User: The target is a bacterial protein containing a bifunctional deaminase-reductase C-terminal domain, and the binder is a nanobody. How does the starting design sit on it?

Target: MGKVIFSISMSLDGFVAGPNDGPDNPLGDGGERLFHWYFSGDTEVRIPGAPLFKVSRESAELLQEAIRTMGAMVAGRRMFDIARAWGGNPPMSPCFVLTHNPPQEWVKEGSPFTFVTDGIESAIRQAKQAGGNKHVAIATASTMQQCLNAGLLDEIHINLVPVLLGGGVRLFDHLGTKPVELERTRVVEAPGVTHLTFRIVK

Starting nanobody: QVQLQESGGGLVQPGGSLRLSCAASGSTSSIEAYGWYRQAPGKQRELVAAINILGDTEYADSVKGRFTISRDNAKNTVYLQMNSLKPEDTAVYYCTATLYNPLLAYWGQGTQVTVSS

Co-folded model of the target and the binder:
């Protein structure tokens, strides 16, 4: 049974990008520190179409598990635009992009993208169908928030980095007023990062 | 955003050489690594070479010893020197730039390399 999973690197103080983020500063000030763990170890992890990762052994096992188990991706339009459609090479395929106005240059037979114009529930349904028994990866915080608010999110995976950014883009912002209960299901200690897995208690 | 513009492709005889260039513009200070990928007709894109901000390099086994990646930090430009070219090197070659966040990887439009007599 495929799950809907959100995964992201986050500072101890809750930020996923530093201050002054934007198209010309996409990680924000100091935000690169959230990702150093991808490139500071000795274990190679290669994903087709992505850069070579050199991570700790502990982090490699998690990345390799994700590669084996993820079968589709859902992203928002803003990420699609900032990444310039990844040149037609999204991080995961098939890639479902939420937008009211599909970009016609990518609405083609053989495109790695499916544009979804009727909301998050439709995007998740199509992504689950495309992924079969594999999981659906949620690529952005705004899409994660939509999934959570619609009761569609199954797991949150946090790569917790031992840094205080002091400002920037807060991951858990714009949530509803009711608490959401989480069950911690896995903790992996690694050099430079602690990997945390939470199940959404529904 | 990062924009990437490749140049230097073309037609070359087996055993010949080409030098590809890729000029980066935009938010280049956030780039962790540059890479060259290639895609032959009917095949998946494959990594050819990569170079990170520290100067560490990586090569596909099929090009080791023949291809060299390098960068000019002052010009925000990365190069791929391709020597001893073979017909199987025929492909569209893409420059890539990966930020520290791997969801932010940028691709150029590609440049054709054809190795044929």
């Amino acid at each position: 049974m495929g799950k809907v999973i959100f995964s992201i690197s986050m500072s101890l103080d809750g930020f996923v990008a530093g201050p002054n983020d934007g198209p010309d500063n996409p990680l924000g000030d100091g935000g690169e520190r959230l990702f150093h763990w991808y490139f500071s170890g000795d274990t190679e992890v290669r994903i087709p179409g992505a850069p070579l990762f050199k991570v700790s052994r502990e982090s490699a096992e998690l990345l390799q598990e994700a590669i084996r188990t993820m079968g589709a991706m859902v992203a928002g339009r803003r990420m699609f635009d900032i990444a310039r459609a990844w040149g037609g090479n999204p991080p995961m395929s098939p890639c479902f992009v939420l937008t009211h106005n599909p970009p016609q240059e990518w609405v083609k037979e053989g495109s790695p993208f499916t544009f979804v114009t009727d909301g998050i529930e439709s995007a998740i349904r199509q992504a689950k169908q495309a992924g079969g028994n594999k999981h659906v990866a949620i690529a952005t915080a705004s899409t994660m928030q939509q999934c959570l608010n619609a009761g569609l999110l199954d797991e949150i995976h946090i790569n917790l980095v031992p840094v205080l950014l002091g400002g920037g883009v807060r991951l858990f912002d714009h949530l509803g007023t009711k608490p959401v209960e989480l069950e911690r299901t896995r903790v992996v200690e690694a050099p430079g990062v602690t990997h945390l897995t939470f199940r959404i208690v529904k | 955003q990062v924009q990437l513009q490749e140049s230097g492709g073309g037609l070359v005889q087996p055993g010949g050489s080409l030098r590809l260039s890729c000029a980066a513009s935009g938010s280049t200070s956030s780039i962790e690594a540059y890479g060259w990928y290639r895609q032959a007709p009917g095949k998946q894109r494959e990594l050819v070479a990569a170079i990170n901000i520290l100067g560490d390099t990586e090569y596909a086994d099929s090009v080791k010893g023949r291809f060299t990646i390098s960068r000019d930090n002052a010009k925000n430009t990365v190069y791929l020197q391709m020597n001893s070219l073979k017909p199987e090197d025929t492909a569209v070659y893409y420059c890539t730039a990966t930020l520290y966040n791997p969801l932010l990887a940028y691709w150029g439009q590609g440049t054709q390399v054809t190795v044929s007599s």

Model: CDR3 makes much of the contact. Numbering each chain sequentially, binder Tyr100 lies against target Leu27, Glu32, Phe35, His36 and Phe39, while binder Tyr106 meets target Ile82 and Ala83. CDR2 faces a target loop carrying Glu44, Arg46 and Leu52. All structures and binding changes here are computed, not measured.

User: Binder Glu58, in CDR2, forms a salt bridge with target Arg46, sits near Glu44 and touches Leu52. Does Glu58→Lys strengthen the hold?

Model: Yes, it strengthens predicted binding. Lys58 pairs with target Glu44 and keeps Leu52, though it now has Arg46's like charge nearby. Glu44 may be the better-placed partner. This becomes the parent sequence, against which the next round is judged.

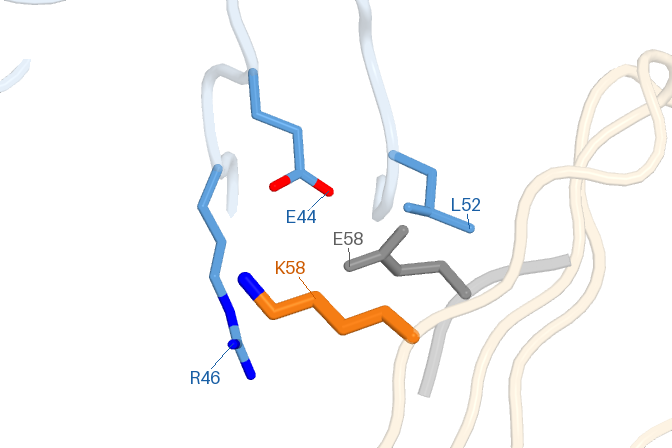
Glu58→Lys beside target Glu44, Arg46 and Leu52, with the old side chain gray, the new one orange and target residues blue. These views use one predicted model apiece and draw its polar contacts as dashes; the text follows the consensus of the predictions, so the two can differ.

User: In CDR1, Ser27 hydrogen-bonds to target Asp24's backbone, and the binder's Glu32 touches target Phe39. Will Ser27→Asp + Glu32→Ile engage the target more strongly?

Model: No, far less strongly in the prediction. Ile32 adds target Phe53, but Asp27 loses the hydrogen bond and only grazes target Asp24 and Asn25. Repulsion between the aspartates is plausible, though neither mutation is isolated.

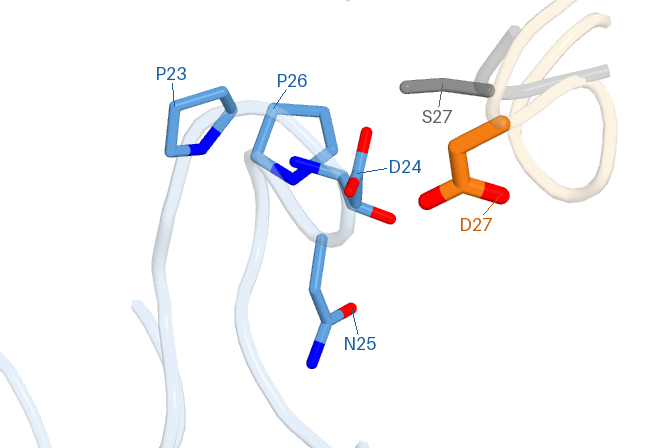
Ser27→Asp near target Pro23, Asp24, Asn25 and Pro26.

User: CDR2's Leu54 has no steady target contact. Determine whether binding rises after Leu54→Arg.

Model: Yes, predicted binding rises, and Arg54 is carried forward. It only brushes target Phe39, so the contacts don't explain the gain.

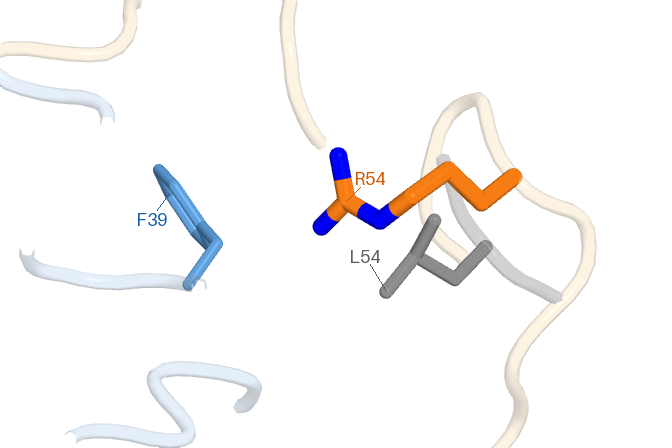
Leu54→Arg near target Phe39.

User: The binder's Ala50, in CDR2, rests on target Pro51 and Leu52. What's the likely effect of Ala50→Tyr?

Model: Likely a large loss in binding. Tyr50 keeps only Leu52, and binder Tyr37 and Leu47 lose their contacts with target Gly49 and Pro51, respectively. The ring probably crowds this loop, despite some new hydrogen bonds elsewhere.

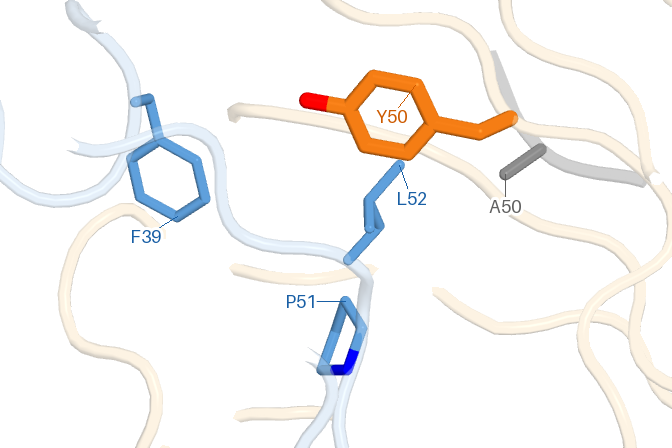
Ala50→Tyr with target Phe39, Pro51 and Leu52.

User: Binder Ala50 still meets target Pro51 and Leu52, and CDR3's Thr96 grazes target Gly49. What's the binding outcome of Ala50→Phe + Thr96→Glu?

Model: A large predicted reduction. The complex has no reliable modelled arrangement, so new contacts can't be described. Crowding at position 50 would fit again, but Glu96 may contribute.

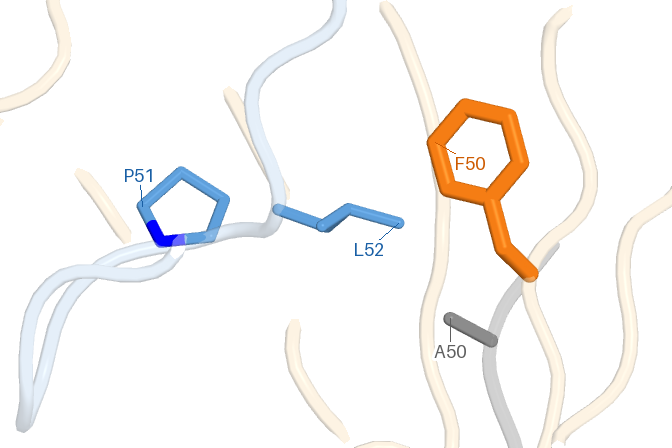
Ala50→Phe with target Pro51 and Leu52.

User: In CDR3, Thr98 hydrogen-bonds to target Gly49's backbone and touches target Ala50. Tyr106 bonds to target Ile82's backbone and lies against Ile82, Ala83 and Arg84. Is Thr98→Ser + Tyr106→Ser beneficial, detrimental or neutral?

Model: Detrimental, as modelled. Ser98 keeps target Ala50 but loses its hydrogen bond, and Ser106 makes no lasting contact. Either loss could matter.

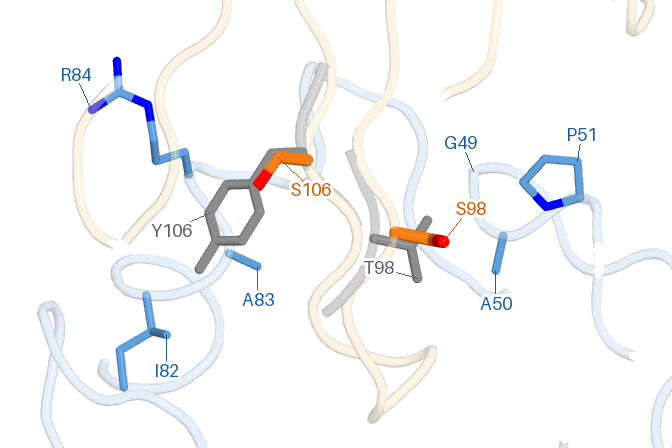
Thr98→Ser + Tyr106→Ser with target Gly49 to Pro51 and Ile82 to Arg84.

User: CDR2's Ile53 has no stable contact, and CDR3's Asn101 touches target Phe35. Does Ile53→Val + Asn101→Arg strengthen the hold?

Model: No, predicted binding gets weaker. Val53 stays out of contact, while Arg101 keeps Phe35 and adds target Leu27. A charge may suit these nonpolar neighbors poorly, but the mutations can't be separated.

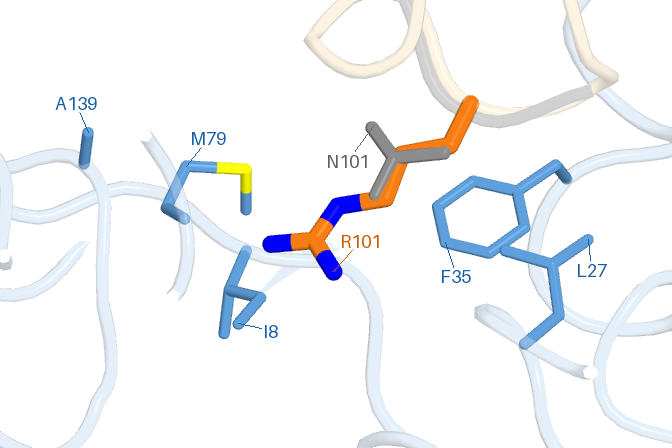
Asn101→Arg among target Ile8, Leu27, Phe35, Met79 and Ala139.

User: Binder Tyr106 spans target Ile82 to Arg84, with a hydrogen bond to Ile82's backbone. Will Tyr106→Ile engage the target more strongly?

Model: No, less strongly in the model. Ile106 touches only Ala83. It lacks tyrosine's broad ring and hydroxyl, so hydrophobicity alone seems insufficient.

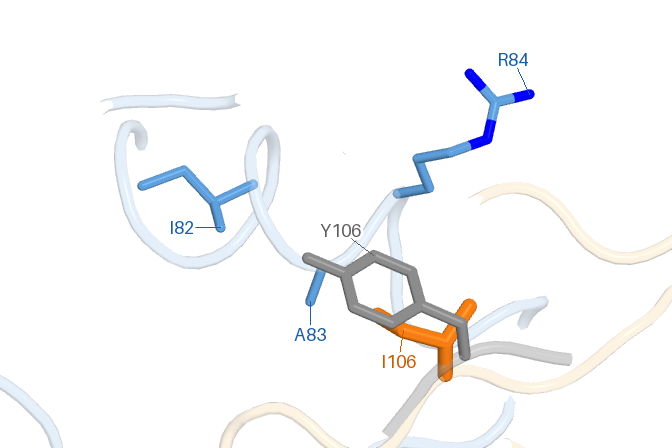
Tyr106→Ile with target Ile82, Ala83 and Arg84.

User: CDR3's Leu104 nestles against target Pro26 and Leu27. Determine whether binding rises after Leu104→Ser.

Model: No, predicted binding falls sharply. Ser104 holds no steady contact, and binder Leu99 also loses target Pro26. A small polar side chain probably leaves this hydrophobic patch unfilled.

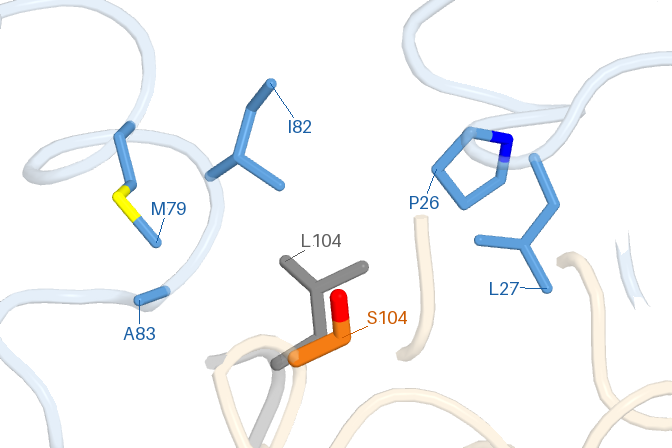
Leu104→Ser with target Pro26, Leu27, Met79, Ile82 and Ala83.

User: CDR1's Ala33 grazes target Leu52, and CDR2's Asn52 rests against it. What's the likely effect of Ala33→Leu + Asn52→Arg?

Model: Likely no real change, so the parent sequence stays. Leu33 reaches target Ala50, Pro51 and Phe53, and Arg52 adds target Phe39, while binder Tyr37 loses target Gly49. Gains and costs may cancel.

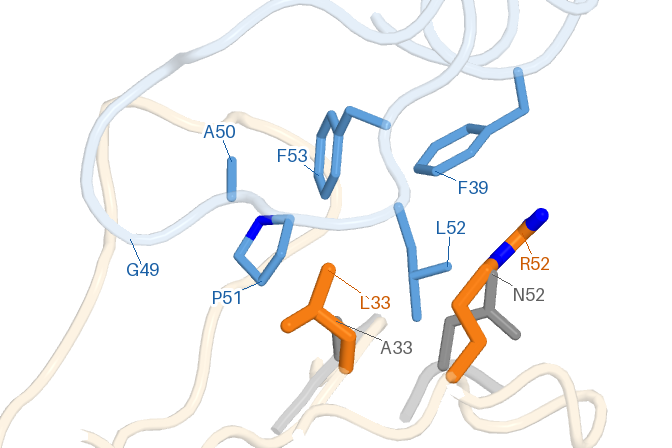
Ala33→Leu + Asn52→Arg with target Phe39 and Gly49 to Phe53.

User: The binder's Glu32 touches target Phe39, and CDR2's Ile51 skims target Leu52. What's the binding outcome of Glu32→Arg + Ile51→His?

Model: A predicted improvement, and both join the parent sequence. Their own contacts look unchanged, but binder Asn52 now hydrogen-bonds to target Leu52's backbone, and binder Arg54 to the backbones of target Phe39 and Gly41. CDR2 may be better seated, though neither mutation can take sole credit.

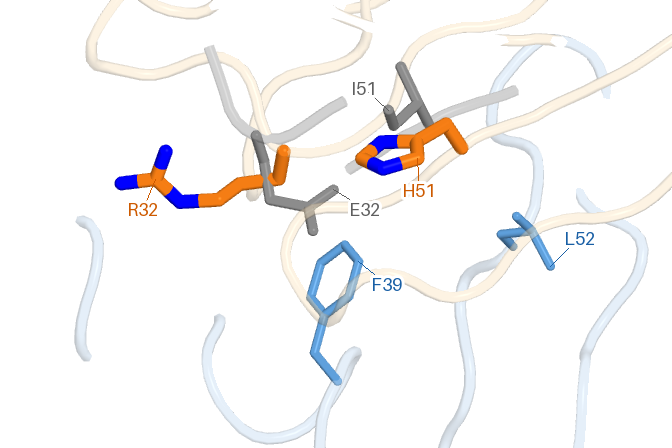
Glu32→Arg + Ile51→His with target Phe39 and Leu52.

User: In CDR3, Leu99 meets target Pro26 and Asn101 meets target Phe35. Choose a label for Leu99→Gln + Asn101→Pro: beneficial, detrimental or neutral.

Model: Detrimental, by prediction. Gln99 scarcely reaches Pro26. Pro101 adds target Tyr38, but binder Pro102 loses it, and binder Tyr100 loses target Glu32 and His36. Either mutation might unsettle the loop.

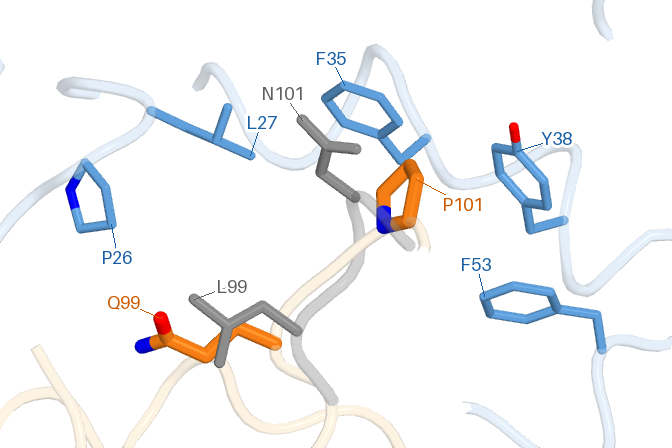
Leu99→Gln + Asn101→Pro with target Pro26, Leu27, Phe35, Tyr38 and Phe53.

User: Binder Tyr106 bonds to target Ile82's backbone and touches Ala83 and Arg84. Does Tyr106→Asp strengthen the hold?

Model: No, predicted binding weakens. Asp106 only brushes Arg84, forming no salt bridge. Like serine and isoleucine, it probably cannot match tyrosine's reach and surface.

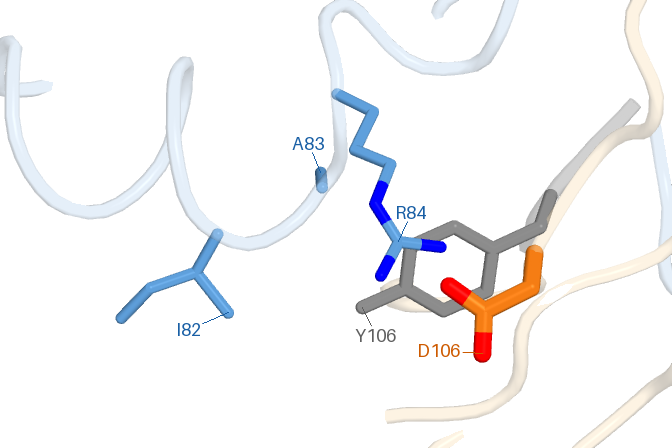
Tyr106→Asp with target Ile82, Ala83 and Arg84.

User: Binder Asn52 touches target Leu52 and bonds to its backbone. Will Asn52→Lys engage the target more strongly?

Model: No, it is expected to bind less strongly. Lys52 still touches Leu52 but bonds to target Phe39's backbone instead, and binder Arg54 loses its bonds to Phe39 and Gly41. Lysine seems to displace Arg54. Those bonds were absent from the parent sequence when Arg52 was tried, which may explain that neutral round.

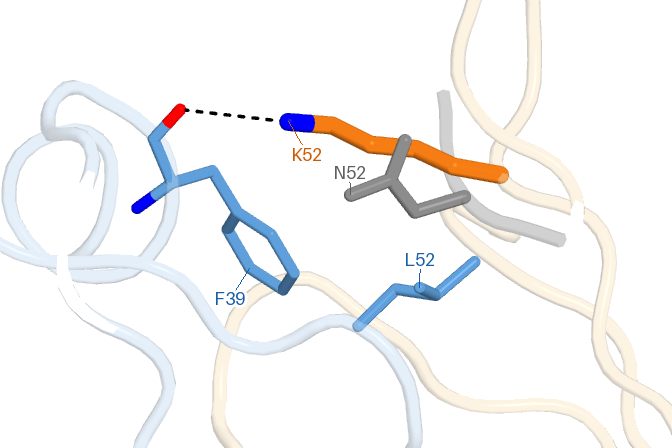
Asn52→Lys with target Phe39 and Leu52.

User: CDR1's Ser30 has no steady contact, and CDR3's Ala105 grazes target Gly49, Ala83 and Trp86. Determine whether binding rises after Ser30→Leu + Ala105→Thr.

Model: Yes, it rises in the prediction, and both are kept. Leu30 covers target Pro26 and Leu27, while Thr105 hydrogen-bonds to Gly49's backbone. Nonpolar packing and a new polar anchor could each help, but their shares are unknown.

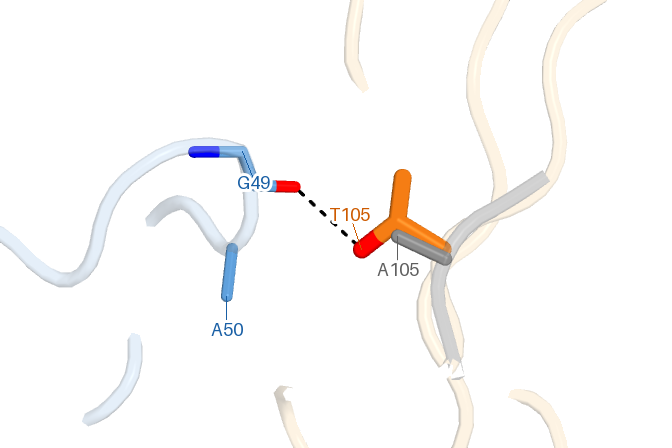
Ala105→Thr with target Gly49 and Ala50.

User: CDR3's Pro102 sits against target Tyr38, Ile47 and Phe53. What's the likely effect of Pro102→Phe?

Model: Likely a loss in binding. Phe102 touches the same residues, but binder Thr105 loses its hydrogen bond and Leu104 shifts from target Ala83 to Pro26. Proline's compact rigidity may keep CDR3 aligned.

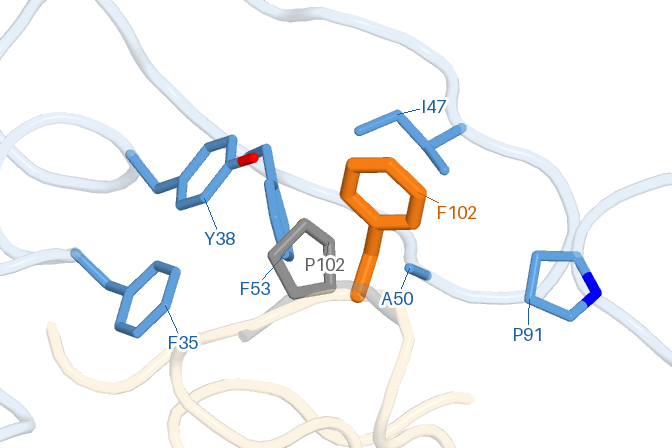
Pro102→Phe among target Phe35, Tyr38, Ile47, Phe53 and Pro91.

User: Binder His51 skims target Leu52. What's the binding outcome of His51→Tyr?

Model: No meaningful predicted shift, so His51 stays. Tyr51 is just as distant a neighbor of Leu52, which probably explains the tolerance.

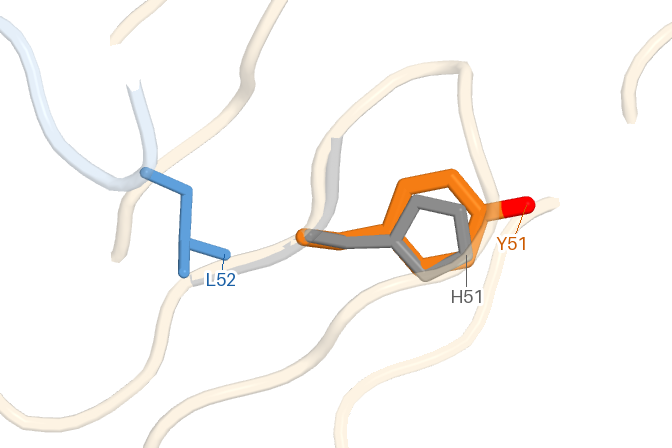
His51→Tyr near target Leu52.

User: Which design is best overall?

Model: The one carrying Ser30→Leu + Glu32→Arg + Ile51→His + Leu54→Arg + Glu58→Lys + Ala105→Thr. Its predicted binding is far better than the starting design's, with a confidently modelled interface.

Final nanobody: QVQLQESGGGLVQPGGSLRLSCAASGSTSLIRAYGWYRQAPGKQRELVAAHNIRGDTKYADSVKGRFTISRDNAKNTVYLQMNSLKPEDTAVYYCTATLYNPLLTYWGQGTQVTVSS

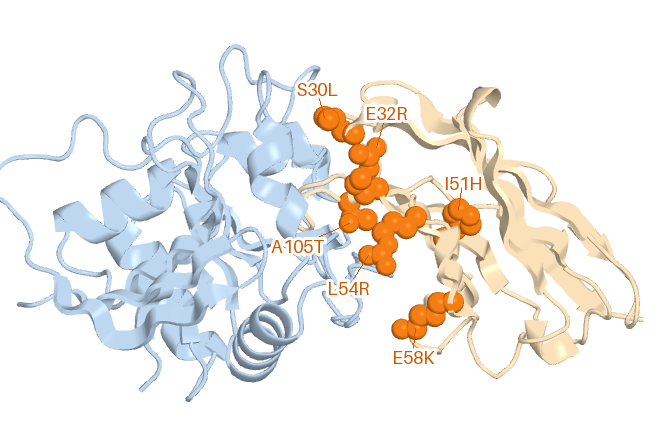
The final complex, with the target pale blue, the binder pale orange and side chains that differ from the start as orange spheres.

User: What does this target want from a binder?

Model: The predictions favor a CDR3 with hydrophobic Leu104, compact Pro102 and Tyr106, whose ring and hydroxyl suit target Ile82 to Arg84. Binder Tyr100 makes broad contact around target Phe35, though it is never varied. Binder Thr98 and Thr105 hydrogen-bond to target Gly49's backbone.

In CDR2, they favor small Ala50, short polar Asn52, and positive Arg54 and Lys58, which pair with target Asp42 and Glu44 in the final model. Leu30 with Thr105, and Arg32 with His51, are supported only as pairs.

They disfavor aromatic rings at binder positions 50 and 102, lysine at 52 alongside Arg54, serine at 104 and smaller replacements for Tyr106. Less certainly, they argue against an acid at 27 or changes at 99 and 101.